Mutating a minibinder against a Beggiatoa ferredoxin subunit

The target is the ferredoxin subunit of nitrite reductase and ring-hydroxylating dioxygenase from Beggiatoa.

Target sequence: MKTPEQWIKVCPSDALIDRRHIIKEVLYDNQPESIIICRFEGQCYAYINRCVHMPKRLNCEHDIIFDLSGKFLRCSMHGIIYTPDTGTSQSTMCNGEQLKAVKVTEKEGMIYLNDKHIHELTK

Starting binder: DREELKEKIKDYEEIIEFNKKQGRKLRKKLEKASGKEEEKVRAKLVENRQFLEISLVNLKRYIERLLQ

Computed backbone of the complex, before any changes:
């Protein structure tokens, strides 16, 4: 059972509005890693910020992650799009490959990362 | 700054090499493919070429910015 002290605070629930995202730097299995937390159709989702085509951050060129339609997350490098609720790639080459999901919990007006692989960045 | 531009150039050189290797693998698959499998491989080759072209444009942009 995880306690609130082991959970990593991301932001208040009302700070992450629908079709928006936040980037959180963490330790994932003791290595620095970037996490994308987004809200889509009322729900929060979190993924390792690493494109399925190349191991680069989705926001490597700019920090506009939702596409113009608001229906997809889009990698800024080659424009590969992903479903926000499953992280599933819609590209031809990587069709069906998924962003790596991370456990996220919204509780009592606050959004947390509560994944066992993730710890606060000490640096 | 200059160090960030150098890092971007190195990144895109790696991306370009990755995409070239993927293209070679897809062309080998195409030699064995027929019917609907051939169609799928050809679609992947089109997308691979698009990724390569985008990456080459971005590499050129970063090199030009470094040399300004």
């Amino acid at each position: 059972m995880k306690t609130p002290e082991q959970w990593i605070k991301v932001c208040p629930s009302d700070a992450l509005i629908d079709r928006r995202h936040i980037i959180k730097e963490v330790l994932y299995d003791n290595q620095p890693e970037s996490i994308i937390i987004c809200r889509f159709e009322g729900q929060c989702y979190a993924y390792i910020n690493r494109c399925v085509h190349m191991p680069k951050r989705l926001n490597c060129e700019h920090d506009i992650i939702f596409d113009l339609s608001g229906k997809f997350l889009r990698c800024s490098m080659h424009g590969i799009i992903y479903t926000p609720d499953t992280g599933t790639s819609q590209s031809t080459m990587c069709n069906g490959e998924q962003l790596k999901a991370v456990k996220v919990t919204e509780k009592e007006g606050m959004i947390y990362l509560n994944d066992k692989h993730i710890h606060e960045l000490t640096k | 700054d200059r160090e960030e531009l150098k890092e971007k150039i190195k990144d895109y050189e790696e991306i370009i090499e990755f995409n070239k290797k993927q293209g070679r693998k897809l062309r080998k698959k195409l030699e064995k493919a027929s019917g609907k499998e051939e169609e799928k491989v050809r679609a992947k080759l089109v997308e691979n070429r698009q990724f390569l072209e985008i990456s080459l444009v971005n590499l050129k942009r970063y090199i030009e910015r470094l040399l300004q």

All structures and binding changes described here are computational predictions, not laboratory observations.

What does Glu47Lys + Phe51His + Ile54Val do to the starting binder? The modelled interaction gets weaker, and the starting design remains the incumbent. All three mutations lie in helix 2, where Glu47 hydrogen-bonds to the backbone of target Thr92 and Met93, Phe51 nestles among target His53, His78, Ile80 and Met93, and Ile54 leans on target His78. The candidate cannot be placed reliably, so damage from reversing a charge and shrinking the nonpolar surface is only an inference.

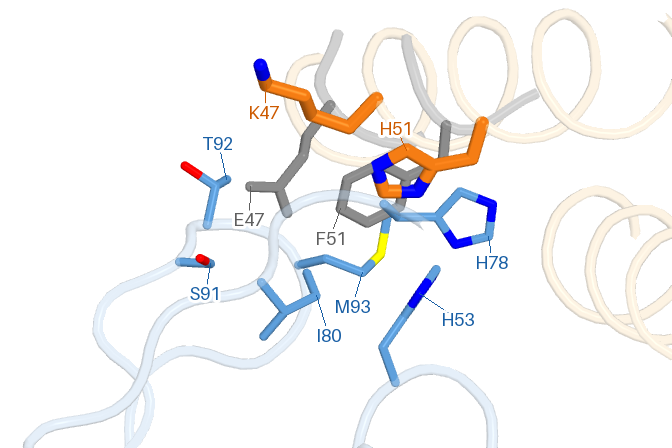
Phe51His and Glu47Lys near target His53, His78, Ile80 and Met93, with old side chains gray, new ones orange and target residues blue. Throughout, dashed lines are the polar contacts of just the one model drawn; the text goes by what most predictions agree on, which may be fewer bonds.

How does Tyr12Trp fare on its own? It is expected to be a far stronger binder and becomes the incumbent. In helix 1, Tyr12 rests against target Glu61 and hydrogen-bonds to it. Tryptophan does the same while also reaching target Met77, whose flexible, sulfur-containing side chain suits a broad aromatic ring. That added contact plausibly outweighs losses elsewhere, including the hydrogen bond from binder Asn19 to target His53.

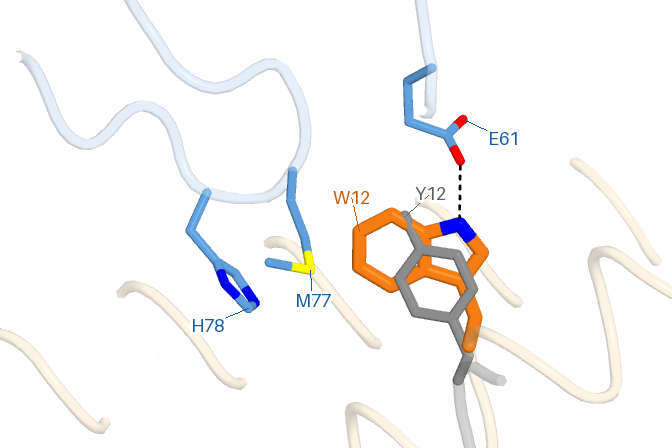
Tyr12Trp beside target Glu61, Met77 and His78.

What happens with Trp12Asn + Ile15Gln + Ile54His? The calculation strongly disfavors it, and the incumbent stays. Asn12 still hydrogen-bonds to target Glu61 but no longer lies against Met77. Gln15 adds a hydrogen bond to target His78, and binder His54 adds one to the backbone of target Met77. New polar bonds must repay the cost of shedding water, and these may not make up for the missing ring, though no mutation is tested separately.

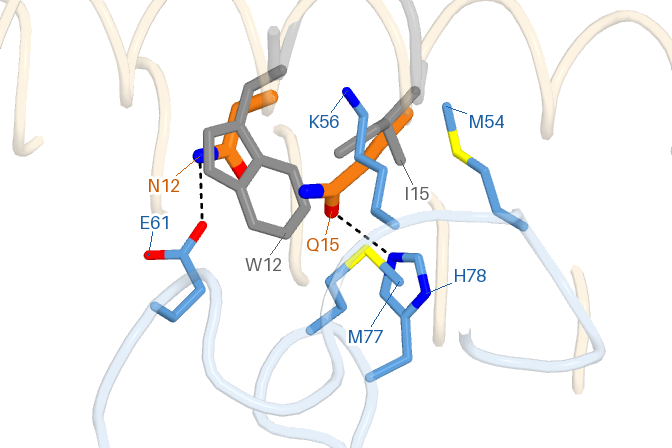
Ile15Gln and Trp12Asn with target Met54, Glu61, Met77 and His78.

And Gln22His + Asn48Trp + Ser55Pro? Predicted binding is far weaker, so none is kept. In the incumbent, Gln22 in helix 1 hydrogen-bonds to target His53, while in helix 2 Ser55 bonds to target His78 and Asn48 grazes target Met93. No dependable bound arrangement emerges for the candidate. Proline could distort helix 2 and tryptophan could crowd the interface, but neither explanation is established.

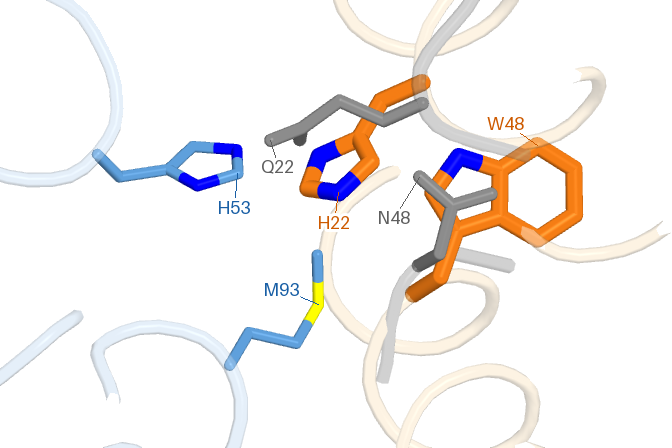
Gln22His and Asn48Trp near target His53 and Met93.

Where does Glu14Phe + Ala43Asp + Tyr62Arg lead? To a much weaker modelled interaction, leaving the incumbent in place. Phe14 settles against target Pro55 and Lys56, where glutamate made little contact, and residue 43 only skims target Thr92 either way. Late in helix 2, Arg62 forms a salt bridge with target Glu61, replacing tyrosine's hydrogen bond and packing. Losing that ring may be costly, but the contacts do not clearly explain so large a decline.

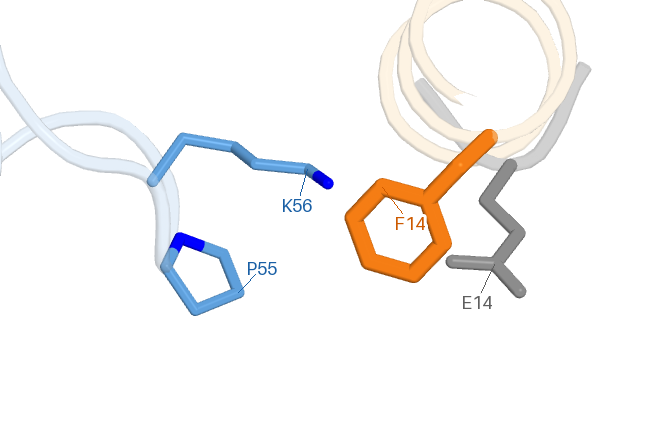
Glu14Phe beside target Pro55 and Lys56.

What is the verdict on Gln22Glu + Lys44Leu + Asn48Thr? This candidate is heavily disfavored by the calculation and is dropped. It replaces the amide that bonds to target His53, the long helix 2 lysine lying across target Thr92 and Met93, and an asparagine at the fringe of that methionine. A shorter, branched leucine may cover this patch poorly, although the candidate's position is too uncertain to tell.

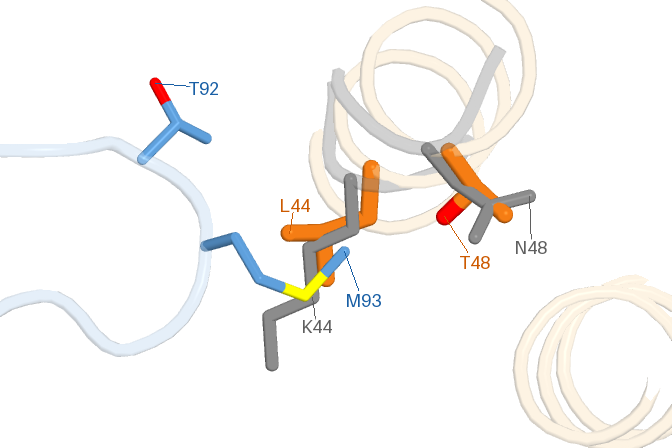
Lys44Leu and Asn48Thr with target Thr92 and Met93.

How does Trp12Leu + Ile15Trp + Tyr62His compare? It is expected to bind far more weakly than the incumbent, which stands. The binder shifts, and Trp15 sits among target His53, His78, Ile80 and Met93, whereas Ile15 lay on target Met54 and Met77. Leu12 keeps target Met77 but loses Glu61, and His62 bonds to target Glu61 without packing against it. Binder Phe18 also leaves target His53 and Met54. The bulky Trp15 may win its contacts at the expense of the wider fit.

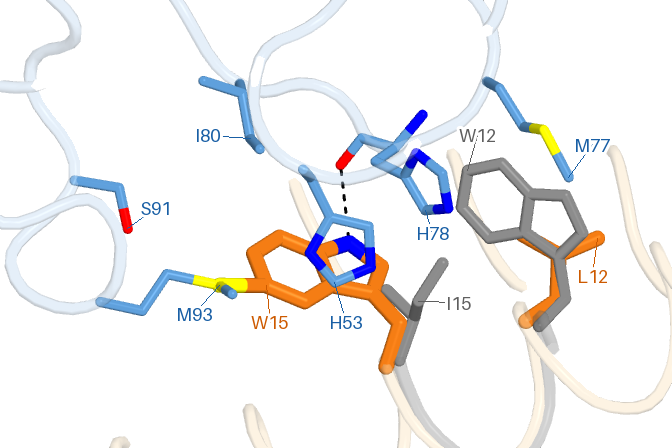
Ile15Trp and Trp12Leu near target His53, Met77, His78, Ile80 and Met93, with the old binder laid onto the new pose.

What comes of Ile15Gly + Ile16Val + Leu56Arg? Predicted binding is about the same, and the incumbent is retained. Binder positions 16 and 56 have no lasting contact with the target before or after. Gly15 gives up most of isoleucine's contact with target Met54 and Met77, while binder Glu14 gains a salt bridge to target Lys56 and binder Asn19 regains its bond to target His53. The side chain at 15 seems dispensable, perhaps because its neighbors compensate.

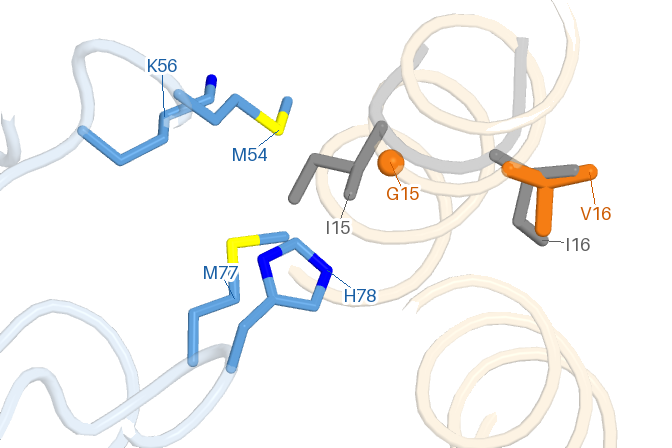
Ile15Gly and Ile16Val with target Met54, Lys56, Met77 and His78.

What about Asp11Phe + Glu47Gln + Ser55Asp? The modelled interaction gets far weaker, and nothing is carried forward. In the incumbent, Asp11 brushes target Lys56, Glu47 holds the backbone of target Thr92 and Met93, and Ser55 bonds to target His78. The candidate alters the charge at each site, but without a trustworthy structure of the complex, the loss cannot be traced to any one of them.

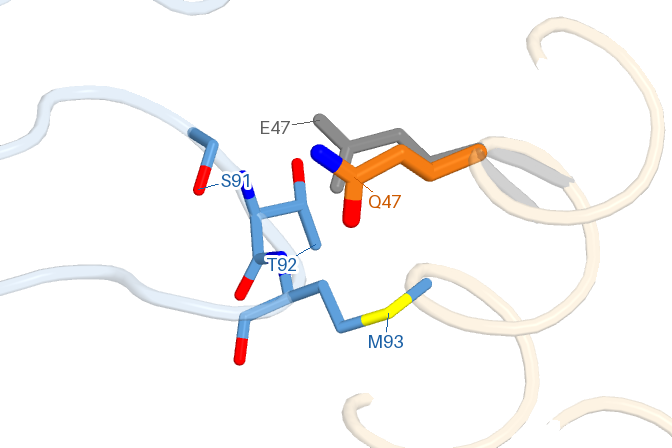
Glu47Gln near target Ser91, Thr92 and Met93, with the candidate laid onto the earlier design's pose.

Does Ile15Val + Phe18Tyr + Glu47Asn change the picture? It is disfavored by the calculation, so the incumbent holds. Val15 preserves contact with target Met54 and Met77 and adds Lys56. Tyr18 stays on target Met54 but trades His53 for Pro55. The shorter Asn47 bonds to and rests on target Met93 but lets go of Ser91 and Thr92. Reduced reach at 47 or the relocated ring at 18 could be responsible.

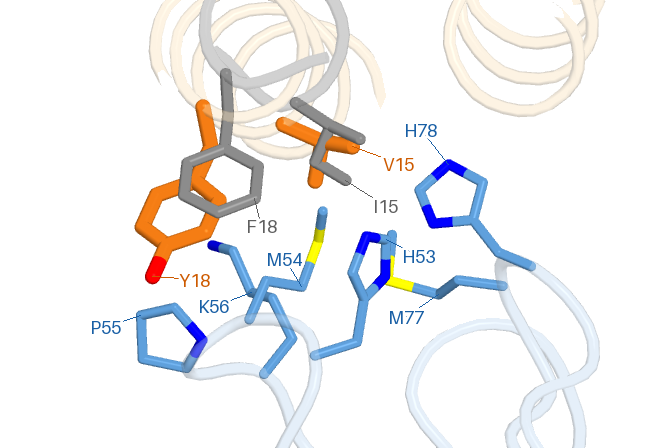
Ile15Val and Phe18Tyr beside target His53, Met54, Pro55, Lys56 and Met77.

What results from Phe18Tyr + Phe51Glu + Ser55Glu? A far weaker binder is expected, and the candidate is set aside. The incumbent's Phe18 covers target His53 and Met54, its Phe51 sits against target His53, His78 and Ile80, and its Ser55 bonds to target His78. The new contacts cannot be assigned with confidence. Putting a charge in place of the ring at 51 is a likely liability, since burying a carboxylate is costly.

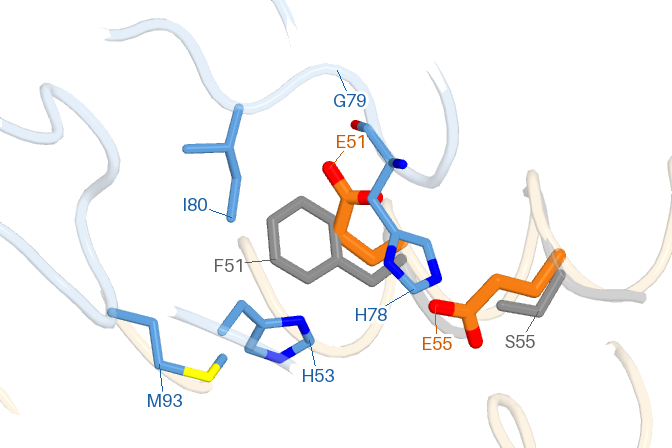
Phe51Glu and Ser55Glu near target His53, His78, Ile80 and Met93, with the candidate laid onto the earlier design's pose.

How does Lys6Leu + Ile15Gly + Ser55Asp turn out? The modelled interaction gets stronger, and all three mutations join Trp12 in the new incumbent. Position 6 makes no persistent target contact. Gly15 again sheds packing as binder Glu14 pairs with target Lys56 and binder Asn19 with target His53. Asp55 keeps serine's hydrogen bond to target His78, and its carboxylate may be the better partner for histidine. Credit is uncertain, because Gly15 appeared earlier in a neutral combination and Asp55 in a strongly disfavored one.

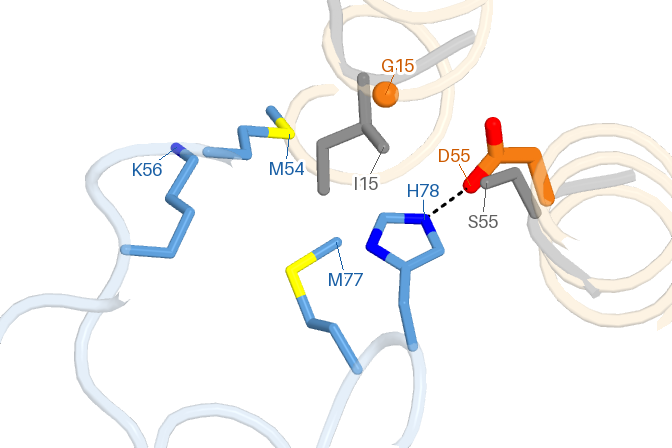
Ile15Gly and Ser55Asp with target Met54, Lys56, Met77 and His78.

What is the effect of Glu4Tyr + Asp11Asn + Trp12Arg? The calculation favors it, and it takes over as incumbent. Like tryptophan, Arg12 lies against target Glu61 and Met77, but it also forms a salt bridge with the former and a hydrogen bond to the backbone of the latter. Asn11 exchanges aspartate's salt bridge with target Lys56 for hydrogen bonds to target Lys56 and Glu61, plus contact with Met77. Tyr4 only just reaches target Glu61. Binder Lys8 and Arg61 lose their salt bridges to that glutamate, yet a less acidic helix 1 plausibly suits it better overall.

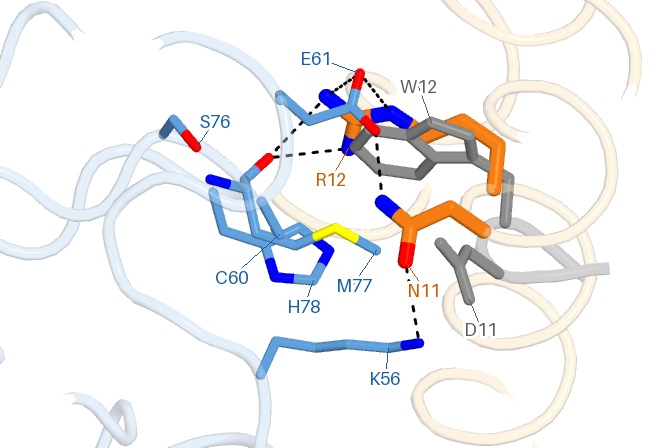
Trp12Arg and Asp11Asn beside target Lys56, Glu61 and Met77.

How does the binder respond to Arg12Lys + Phe18Leu + Tyr62Trp? Its predicted binding weakens sharply, and the incumbent is unchanged. Lys12 keeps the salt bridge to target Glu61 but loses arginine's packing and its bond to the target Met77 backbone. Leu18 touches target Met54 and Pro55 but not His53, and Trp62 hardly meets target Glu61. Positive charge alone may be insufficient at 12, though the other mutations could share the blame.

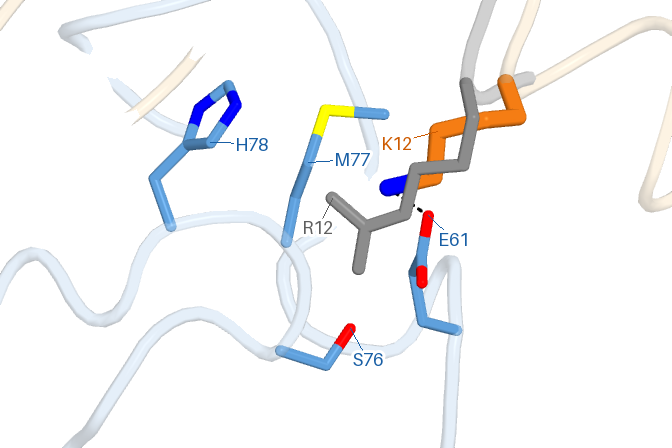
Arg12Lys with target Glu61, Ser76, Met77 and His78.

What does the calculation make of Arg12Leu + Ala43Val + Ile54Val? It disfavors the candidate by a wide margin, so the incumbent remains. Leucine has no polar tip to offer target Glu61 and only grazes Met77. In helix 2, Val43 gains closer contact with target Thr92, while the shortened Val54 falls away from target His78. The losses at 12 and 54 probably outweigh any gain at 43.

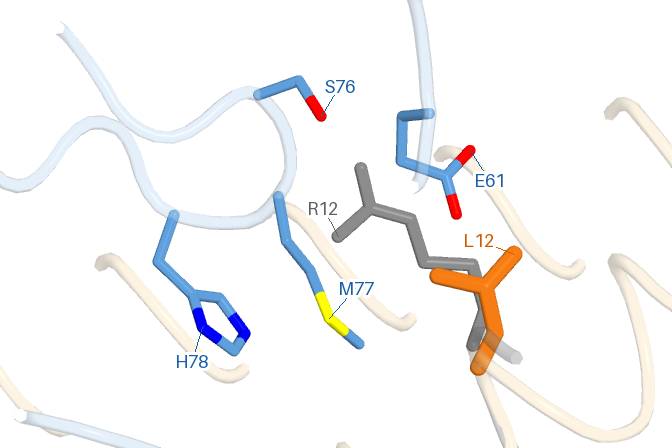
Arg12Leu near target Glu61, Ser76, Met77 and His78.

And Arg12Gln alone? The modelled interaction gets far weaker, and arginine stays. Gln12 hydrogen-bonds to target Glu61, but the salt bridge, the packing on target Glu61 and Met77, and the bond to the Met77 backbone all disappear. Binder Lys8 also loses its packing against target Glu61. This single mutation isolates position 12 and suggests that a hydrogen bond cannot replace arginine's combination of reach, surface and charge.

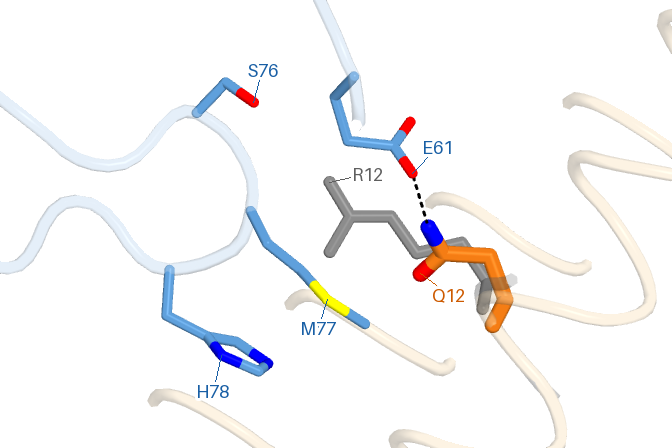
Arg12Gln beside target Glu61, Ser76, Met77 and His78.

Which design comes out best overall? The one carrying Glu4Tyr + Lys6Leu + Asp11Asn + Tyr12Arg + Ile15Gly + Ser55Asp, which is expected to bind far more strongly than the start and has a confidently predicted interface.

Final binder: DREYLLEKIKNREEGIEFNKKQGRKLRKKLEKASGKEEEKVRAKLVENRQFLEIDLVNLKRYIERLLQ

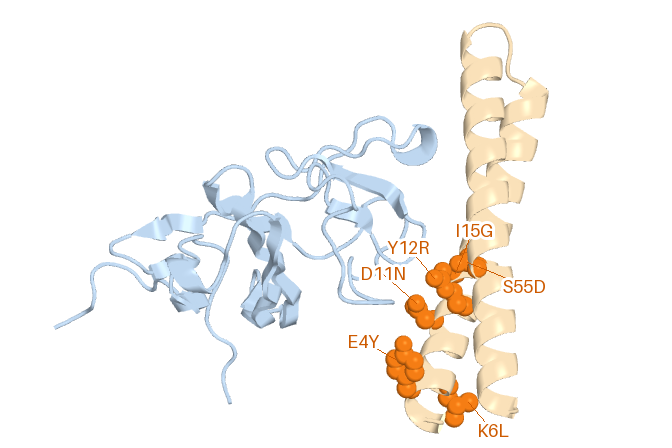
The whole final complex, with the target pale blue, the binder pale orange and side chains that differ from the start as orange spheres.

So what does this target want from a binder? Most clearly, the predictions favor a large side chain at binder position 12 that makes a polar bond to target Glu61 while lying against Met77, as arginine and tryptophan do. Binder Lys8, Asn11 and Tyr62 surround the same glutamate, and binder Glu14 pairs with target Lys56. Position 15 can be as small as glycine.

The favored design also keeps nonpolar rings at binder Phe18 and Phe51, which together cover target His53, Met54, His78, Ile80 and Met93. Binder Ile54 and Asp55 give target His78 a nonpolar surface and a hydrogen-bond acceptor, and the amides of binder Asn19 and Gln22 bond to target His53. The long binder side chains Lys44 and Glu47 lie across target Thr92 and Met93, with Glu47 bonding to their backbone.

The predictions argue against residues at 12 that engage only one of target Glu61 and Met77. More tentatively, because these mutations came in groups, they discourage a bulky ring at 15, polar replacements for Phe51, shorter side chains at 47 or 54, proline at 55, and replacing Phe18 or Tyr62.